Researcher: A glutamate at the end of a target helix meets two loops of the starting nanobody. The target is a putative nucleic acid-binding protein from Pseudomonadota.

Target sequence: MSLLILVAIVEVLSQRYRRPSRNDLFALVLAASEACPLLTGDRDLRAAAESEGVDVFGTLWLVTEMVRTQKISAHVARAAYQRMRDSGRRLPWDEAERLLAGLDELA

Starting nanobody: QVQLVETGGGLVQPGGSLRLSCTASGFTISNYLMTWYRQAPGKQRELVAVILSDGDTTNYTDSVRGRFTISRDNTKNMVYLQMNSLKPEDTAVYYCNVASRDSWGQGTQVTVSS

Structure prediction before any mutation:
Amino acid sequence: MSLLILVAIVEVLSQRYRRPSRNDLFALVLAASEACPLLTGDRDLRAAAESEGVDVFGTLWLVTEMVRTQKISAHVARAAYQRMRDSGRRLPWDEAERLLAGLDELA
Amino acid sequence: QVQLVETGGGLVQPGGSLRLSCTASGFTISNYLMTWYRQAPGKQRELVAVILSDGDTTNYTDSVRGRFTISRDNTKNMVYLQMNSLKPEDTAVYYCNVASRDSWGQGTQVTVSS
Repeated sequence: MSLLILVAIVEVLSQRYRRPSRNDLFALVLAASEACPLLTGDRDLRAAAESEGVDVFGTLWLVTEMVRTQKISAHVARAAYQRMRDSGRRLPWDEAERLLAGLDELA
Repeated sequence: QVQLVETGGGLVQPGGSLRLSCTASGFTISNYLMTWYRQAPGKQRELVAVILSDGDTTNYTDSVRGRFTISRDNTKNMVYLQMNSLKPEDTAVYYCNVASRDSWGQGTQVTVSS
């Protein structure tokens, strides 16, 4: 996708979706153009993406998928979540552990 | 299967008008932004117009602004391109597209010649 096309679509999105940043909207347009999901934890960007037909996945999905496809171990994932938690990130930590525990049972 | 079928192209004299239609099947367009592209022989495909899912928010490439109008009818699952004041440089195959589905039709030929 050329930069001119990218900018033209971002401009039209920014007219309708005012809360996401322009960089966020560029990420949305790239996900749409590559026919792939958008990775974000931002509520406003998720809403915009879903309104325009772009699938959205968050951090829990990404980490779970990396463990499920054996890119990282569940132990590494738990350590990464602990580092995120220690740094002050707010995620649904009970859900994160439930997802990882579910993968241990399937393995 | 997602399909897009463009119709309404043809041969027209400079200054004339055409209305292109895009019929979507295999999905509903109501929650998707839709675009028109065109490709002249030997050139890269270029954006013509975009319309968001709301049906009101649009943008156009500078060379067609004020002459072309994109619209949609979600109840008929269709997208339109009204082309007025056509010029020879508008000669191209016109495609509608839903980017988030990576879907393209066969296109419809528009030829503007005296």

Modeller: That is the target's Glu52, which the binder's CDR1 and CDR2 hydrogen-bond to. CDR2 also lies against the target helix carrying Val12 and Arg16, while CDR3 touches the target's Ala32. Numbering is sequential along each chain, not an antibody scheme. All structures and outcomes here are computed, so experiments could tell a different story.

Researcher: What do Ala99→Leu and Ser100→Tyr do together in CDR3?

Modeller: The modelled interaction gets stronger, and both are carried forward. Leu99 keeps alanine's contact with the target's Ala32 and also reaches Met1 and Ile9. Tyr100 gives up serine's hydrogen bond to the target's Gly53 backbone, packing against Ala32 and Val54. Greater nonpolar coverage probably helps, though neither substitution can be credited alone.

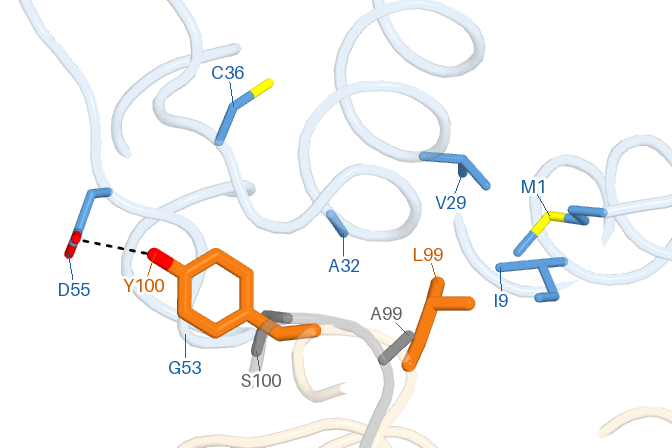
Ala99→Leu and Ser100→Tyr near the target's Met1, Ile9 and Ala32, with old side chains gray, new ones orange and target residues blue. These views use one predicted model apiece and draw its polar contacts as dashes; the text goes by what most predictions agree on, which may be fewer bonds.

Researcher: And Asn31→Thr in CDR1?

Modeller: It weakens the modelled interaction. Both residues make the same backbone hydrogen bond to the target's Gly53. The binder's Thr57 loses a contact with the target's Arg16, but the cause is unclear.

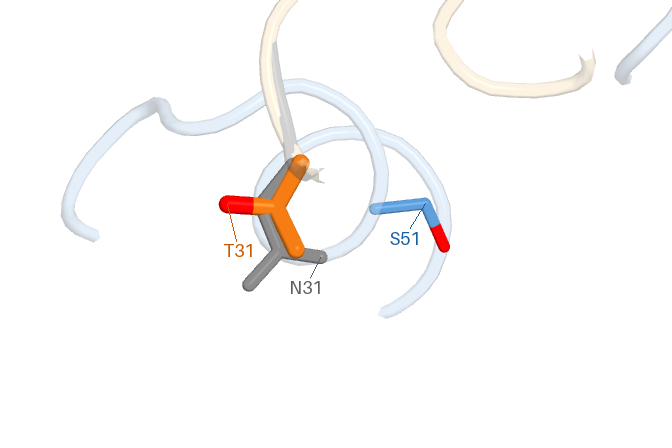
Asn31→Thr beside the target's Ser51.

Researcher: What about Ser53→Arg in CDR2?

Modeller: The modelled interaction becomes much weaker, with no reliable placement of the binder. Serine hydrogen-bonds to the target's Glu52 and the Ser51 backbone. Arginine could pair with glutamate in principle, but is probably too long for this spot.

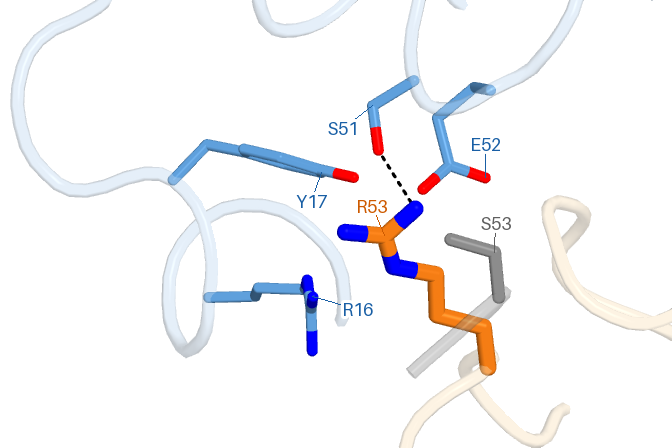
Ser53→Arg among the target's Arg16, Tyr17, Ser51 and Glu52.

Researcher: How does Asn31→Tyr compare with the running best?

Modeller: Its modelled interaction is weaker. The backbone bond to the target's Gly53 persists, and the binder's Tyr31 and Tyr32 newly touch the target's Trp93 and Pro92, respectively. Thr57 again loses the target's Arg16, so the added contacts may come at the expense of fit elsewhere.

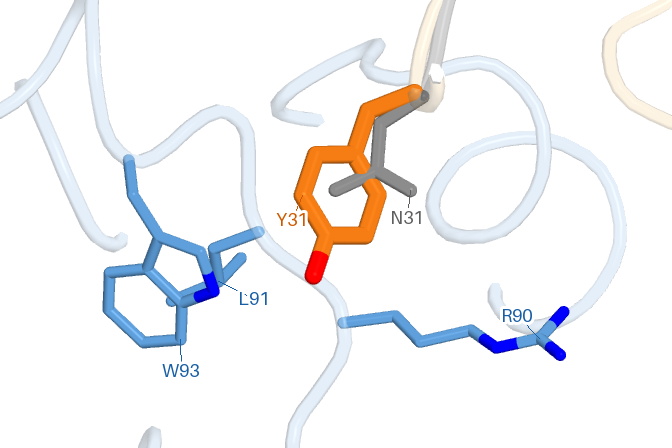
Asn31→Tyr near the target's Arg90, Leu91 and Trp93, with the old binder overlaid on the new pose.

Researcher: What happens with Leu33→Phe in CDR1?

Modeller: The modelled interaction strengthens, and Phe33 joins the running best. It preserves leucine's packing and backbone hydrogen bond with the target's Glu52 and extends to Ile9 and Ala32, displacing the binder's Leu99 from Ile9. The broad ring seems to fill this nonpolar patch better.

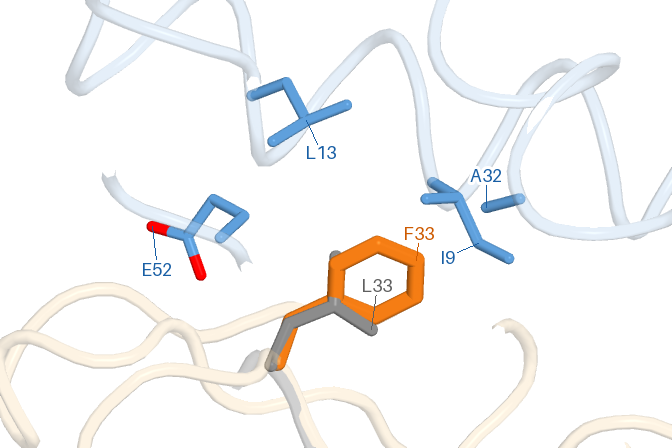
Leu33→Phe with the target's Ile9, Leu13, Ala32 and Glu52.

Researcher: And the binder's Leu52→Asp, in CDR2?

Modeller: That leaves a far weaker modelled interaction and an uncertain pose. Leucine nestles against the target's Val12, Leu13, Arg16 and Glu52. Aspartate would put a charge against nonpolar side chains and near another carboxylate, which is probably costly.

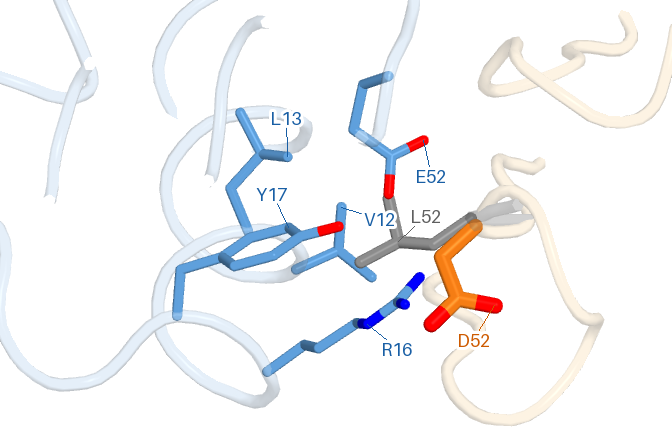
Leu52→Asp overlaid on the earlier pose, by the target's Val12, Leu13, Arg16 and Glu52.

Researcher: What about Leu52→Val?

Modeller: The modelled interaction gets much weaker, and the binder's position is unresolved. Valine is nonpolar too, but shorter and branched nearer the backbone, so leucine's shape appears to matter as well.

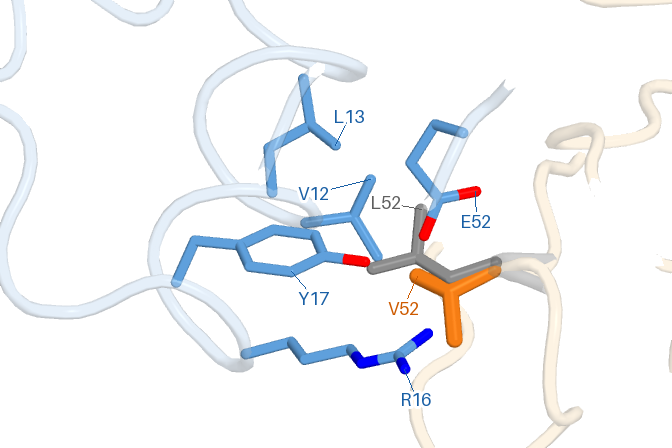
Leu52→Val overlaid on the earlier pose, by the target's Val12, Leu13, Arg16 and Glu52.

Researcher: In CDR1, what does Tyr32→Trp do?

Modeller: It greatly weakens the modelled interaction. Either ring rests on the target's Gly53, but with tryptophan the binder's Phe33, Leu47 and Tyr100 lose the target's Ala32, Ile5 and Cys36, respectively. The bulkier ring may shift how the whole binder sits.

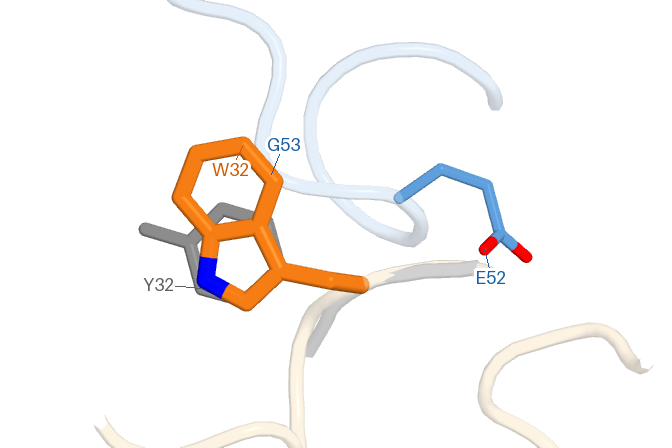
Tyr32→Trp beside the target's Glu52 and Gly53.

Researcher: And Tyr32→Asp?

Modeller: The modelled interaction is far weaker, and no dependable pose emerges. Glycine leaves backbone exposed for a ring to lie on. Aspartate lacks that flat face and may be repelled by the target's Glu52.

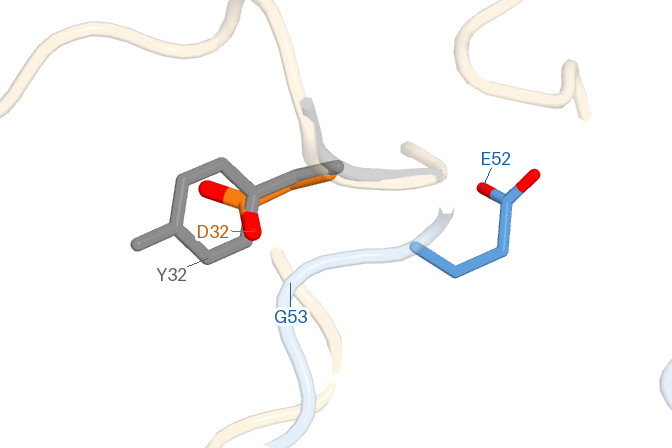
Tyr32→Asp beside the target's Glu52 and Gly53.

Researcher: How does Leu99→Ile fare in CDR3?

Modeller: The modelled interaction weakens. Isoleucine keeps the target's Met1 but loses Ala32, while the binder's Tyr100 loses packing with the target's Cys36 and Val54 and a hydrogen bond to Asp55. Branching closer to the backbone may reposition the loop.

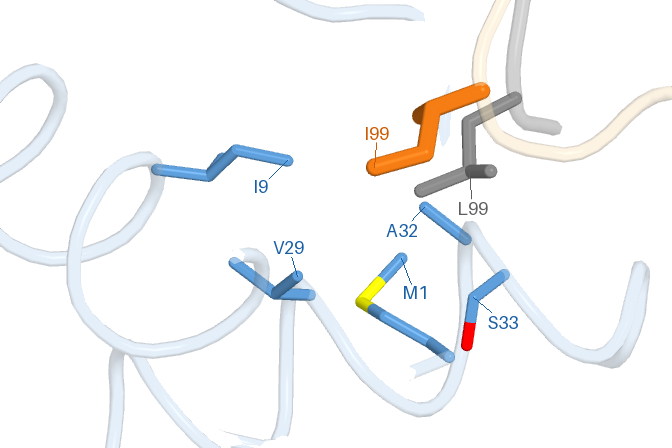
Leu99→Ile near the target's Met1, Ile9 and Ala32.

Researcher: What about Asp54→Gly in CDR2?

Modeller: A much weaker modelled interaction results. Aspartate forms a salt bridge with the target's Arg16, whereas glycine makes no lasting contact. The binder's Phe33, Thr57 and Asn59 also lose contacts, suggesting that the charge pair anchors the pose or that glycine loosens the loop.

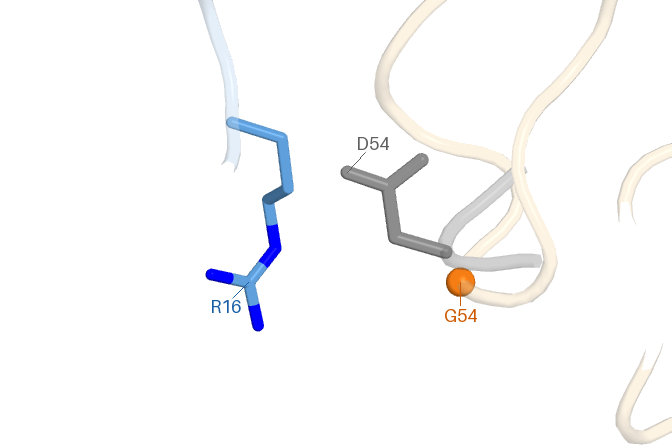
Asp54→Gly opposite the target's Arg16.

Researcher: And Thr57→Ile, further along CDR2?

Modeller: The modelled interaction gets far weaker, with no trustworthy placement. Threonine lies against the target's Val12 and Gln15. Isoleucine trades its hydroxyl for nonpolar bulk, which may suit this partly polar surface poorly.

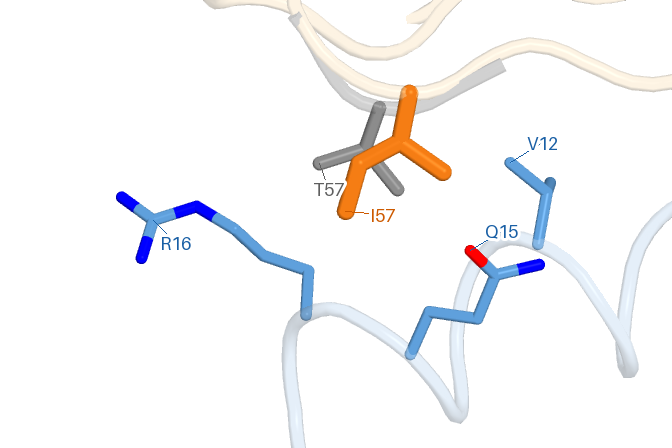
Thr57→Ile near the target's Val12, Gln15 and Arg16.

Researcher: What does Tyr100→Gln do in CDR3?

Modeller: It makes the modelled interaction stronger and enters the running best. Tyrosine touches the target's Ala32, Ala35, Cys36 and Val54 and hydrogen-bonds to Asp55. Glutamine keeps only Ala32 of those, but packs against Gly53 and hydrogen-bonds to the Glu52 backbone. That well-placed bond may outweigh the broader coverage.

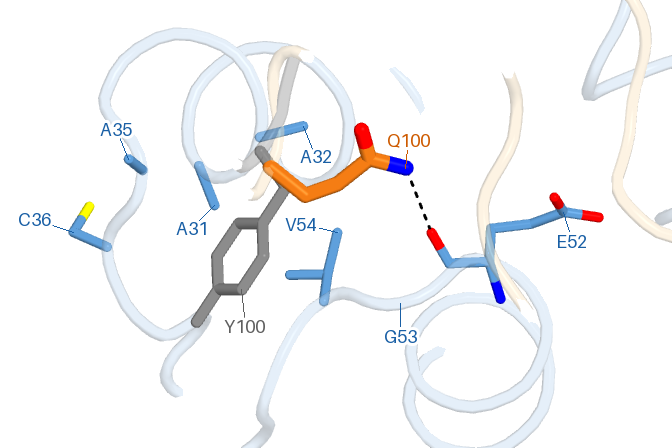
Tyr100→Gln among the target's Ala32, Cys36, Glu52, Gly53 and Val54.

Researcher: With Gln100 present, how does Thr57→Ile compare?

Modeller: The modelled interaction is weaker, by a smaller margin than before. Threonine now touches only the target's Gln15, and isoleucine adds Val12 and Arg16. However, the binder's Asp54 stops packing against Arg16, so the extra bulk may disturb that pairing.

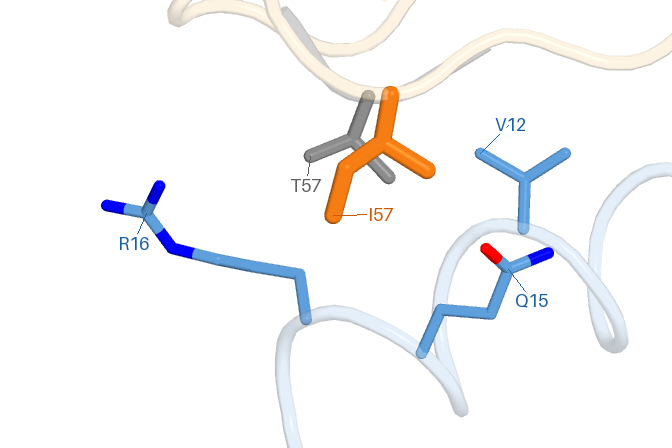
Thr57→Ile with the target's Val12, Gln15 and Arg16.

Researcher: What about Thr58→Asp in CDR2 with Arg101→Ile in CDR3?

Modeller: Together they weaken the modelled interaction. Threonine grazes the target's Val12 and Gln15, aspartate only Gln15, and neither residue at binder position 101 holds a contact. Elsewhere, the binder's Tyr37, Leu99 and Gln100 gain contacts while Phe33, Leu47 and Asp54 lose some. The effect looks indirect and cannot be assigned to either substitution.

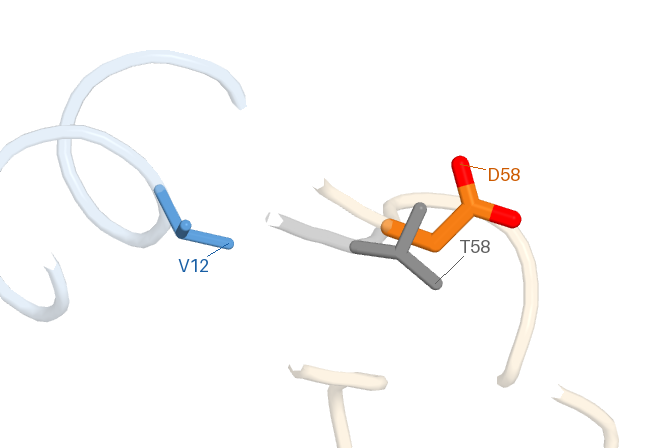
Thr58→Asp near the target's Val12.

Researcher: And Ser53→Tyr in CDR2?

Modeller: The modelled interaction becomes far weaker, and the pose is uncertain. In the running best, serine hydrogen-bonds to the target's Arg16 as well as Ser51 and Glu52. Like arginine, tyrosine probably cannot fit this compact network.

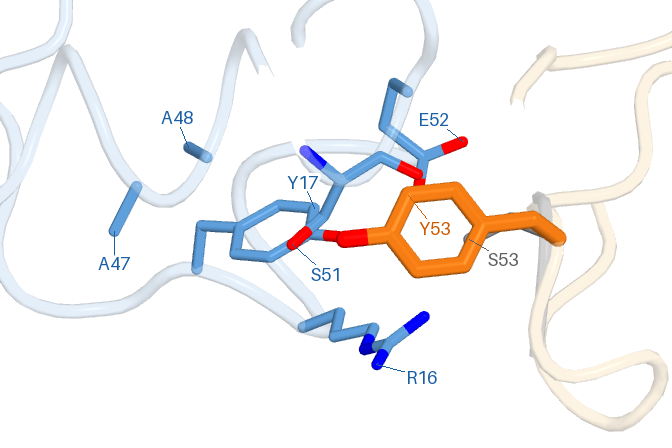
Ser53→Tyr overlaid on the earlier pose, by the target's Arg16, Tyr17, Ser51 and Glu52.

Researcher: How about the binder's Leu52→Ala?

Modeller: That variant has a weaker modelled interaction. Alanine only brushes the target's Val12 and Glu52 and loses Leu13 and Arg16, probably leaving a gap, although the binder's Val50 gains the target's Ile9. The drop is smaller than with valine, but that variant lacks Gln100, so the comparison is imperfect.

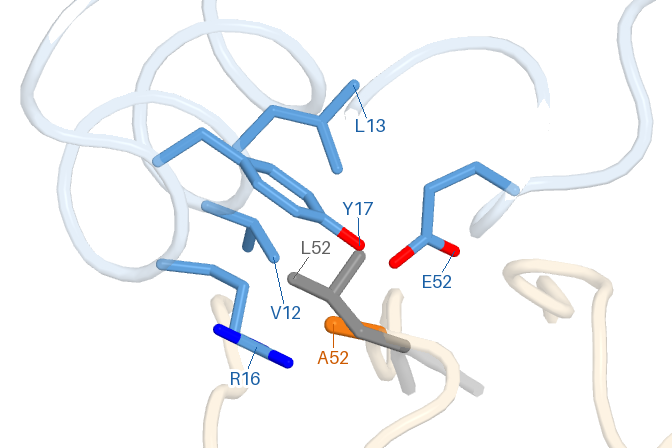
Leu52→Ala with the target's Val12, Leu13, Arg16 and Glu52.

Researcher: What do Val50→Phe in CDR2 and Gln100→Val in CDR3 do?

Modeller: They make the modelled interaction much weaker, leaving the binder without a clear position. Phenylalanine may crowd the target's Val12, where Val50 packs, and Val100 has no amide to hydrogen-bond to the target's Glu52 backbone. Either or both could be responsible.

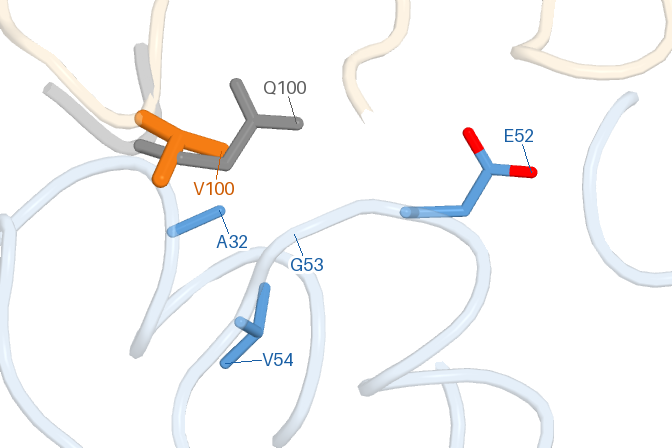
Gln100→Val near the target's Ala32, Glu52, Gly53 and Val54.

Researcher: And the binder's Tyr32→Asn with Leu52→Asn?

Modeller: The modelled interaction weakens greatly, and no pose is reliable. Small polar amides replace both the ring on the target's Gly53 and the leucine against Val12 and Leu13. Lost packing is a plausible cause, but the two effects cannot be separated.

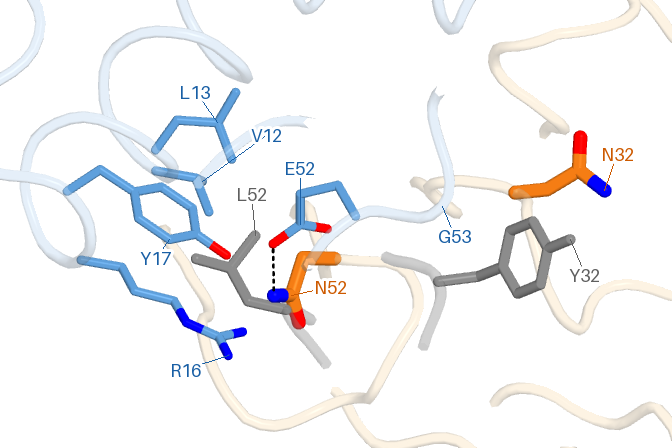
Tyr32→Asn and Leu52→Asn near the target's Val12, Leu13, Glu52 and Gly53.

Researcher: Which design is best overall?

Modeller: The one carrying Leu33→Phe, Ala99→Leu and Ser100→Gln, the last by way of tyrosine. Its modelled interaction is far stronger than the starting nanobody's, and its interface is confidently predicted.

Final sequence: QVQLVETGGGLVQPGGSLRLSCTASGFTISNYFMTWYRQAPGKQRELVAVILSDGDTTNYTDSVRGRFTISRDNTKNMVYLQMNSLKPEDTAVYYCNVLQRDSWGQGTQVTVSS

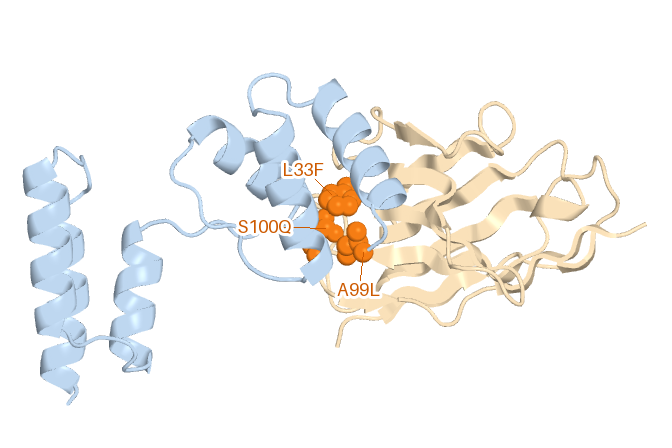
The final complex, with the target pale blue, the binder pale orange and side chains differing from the start as orange spheres.

Researcher: What does this target want from a binder?

Modeller: In the binder's CDR2, the predictions favor leucine at 52 against the target's Val12 and Leu13, a small hydrogen-bonding serine at 53 beside the target's Glu52, aspartate at 54 opposite the target's Arg16, and threonine at 57. In CDR1 they favor asparagine at 31, tyrosine at 32 on the target's Gly53, and phenylalanine at 33 over the target's Ile9 and Ala32. In CDR3 they favor leucine at 99 reaching the target's Met1, and glutamine at 100 bonding to the target's Glu52 backbone.

They argue against shortening or charging the binder's Leu52, enlarging Ser53, removing the Asp54 salt bridge, swapping Tyr32 for tryptophan or aspartate, and placing isoleucine at 57 or 99. Added contacts appear to help only when the existing anchors stay in place.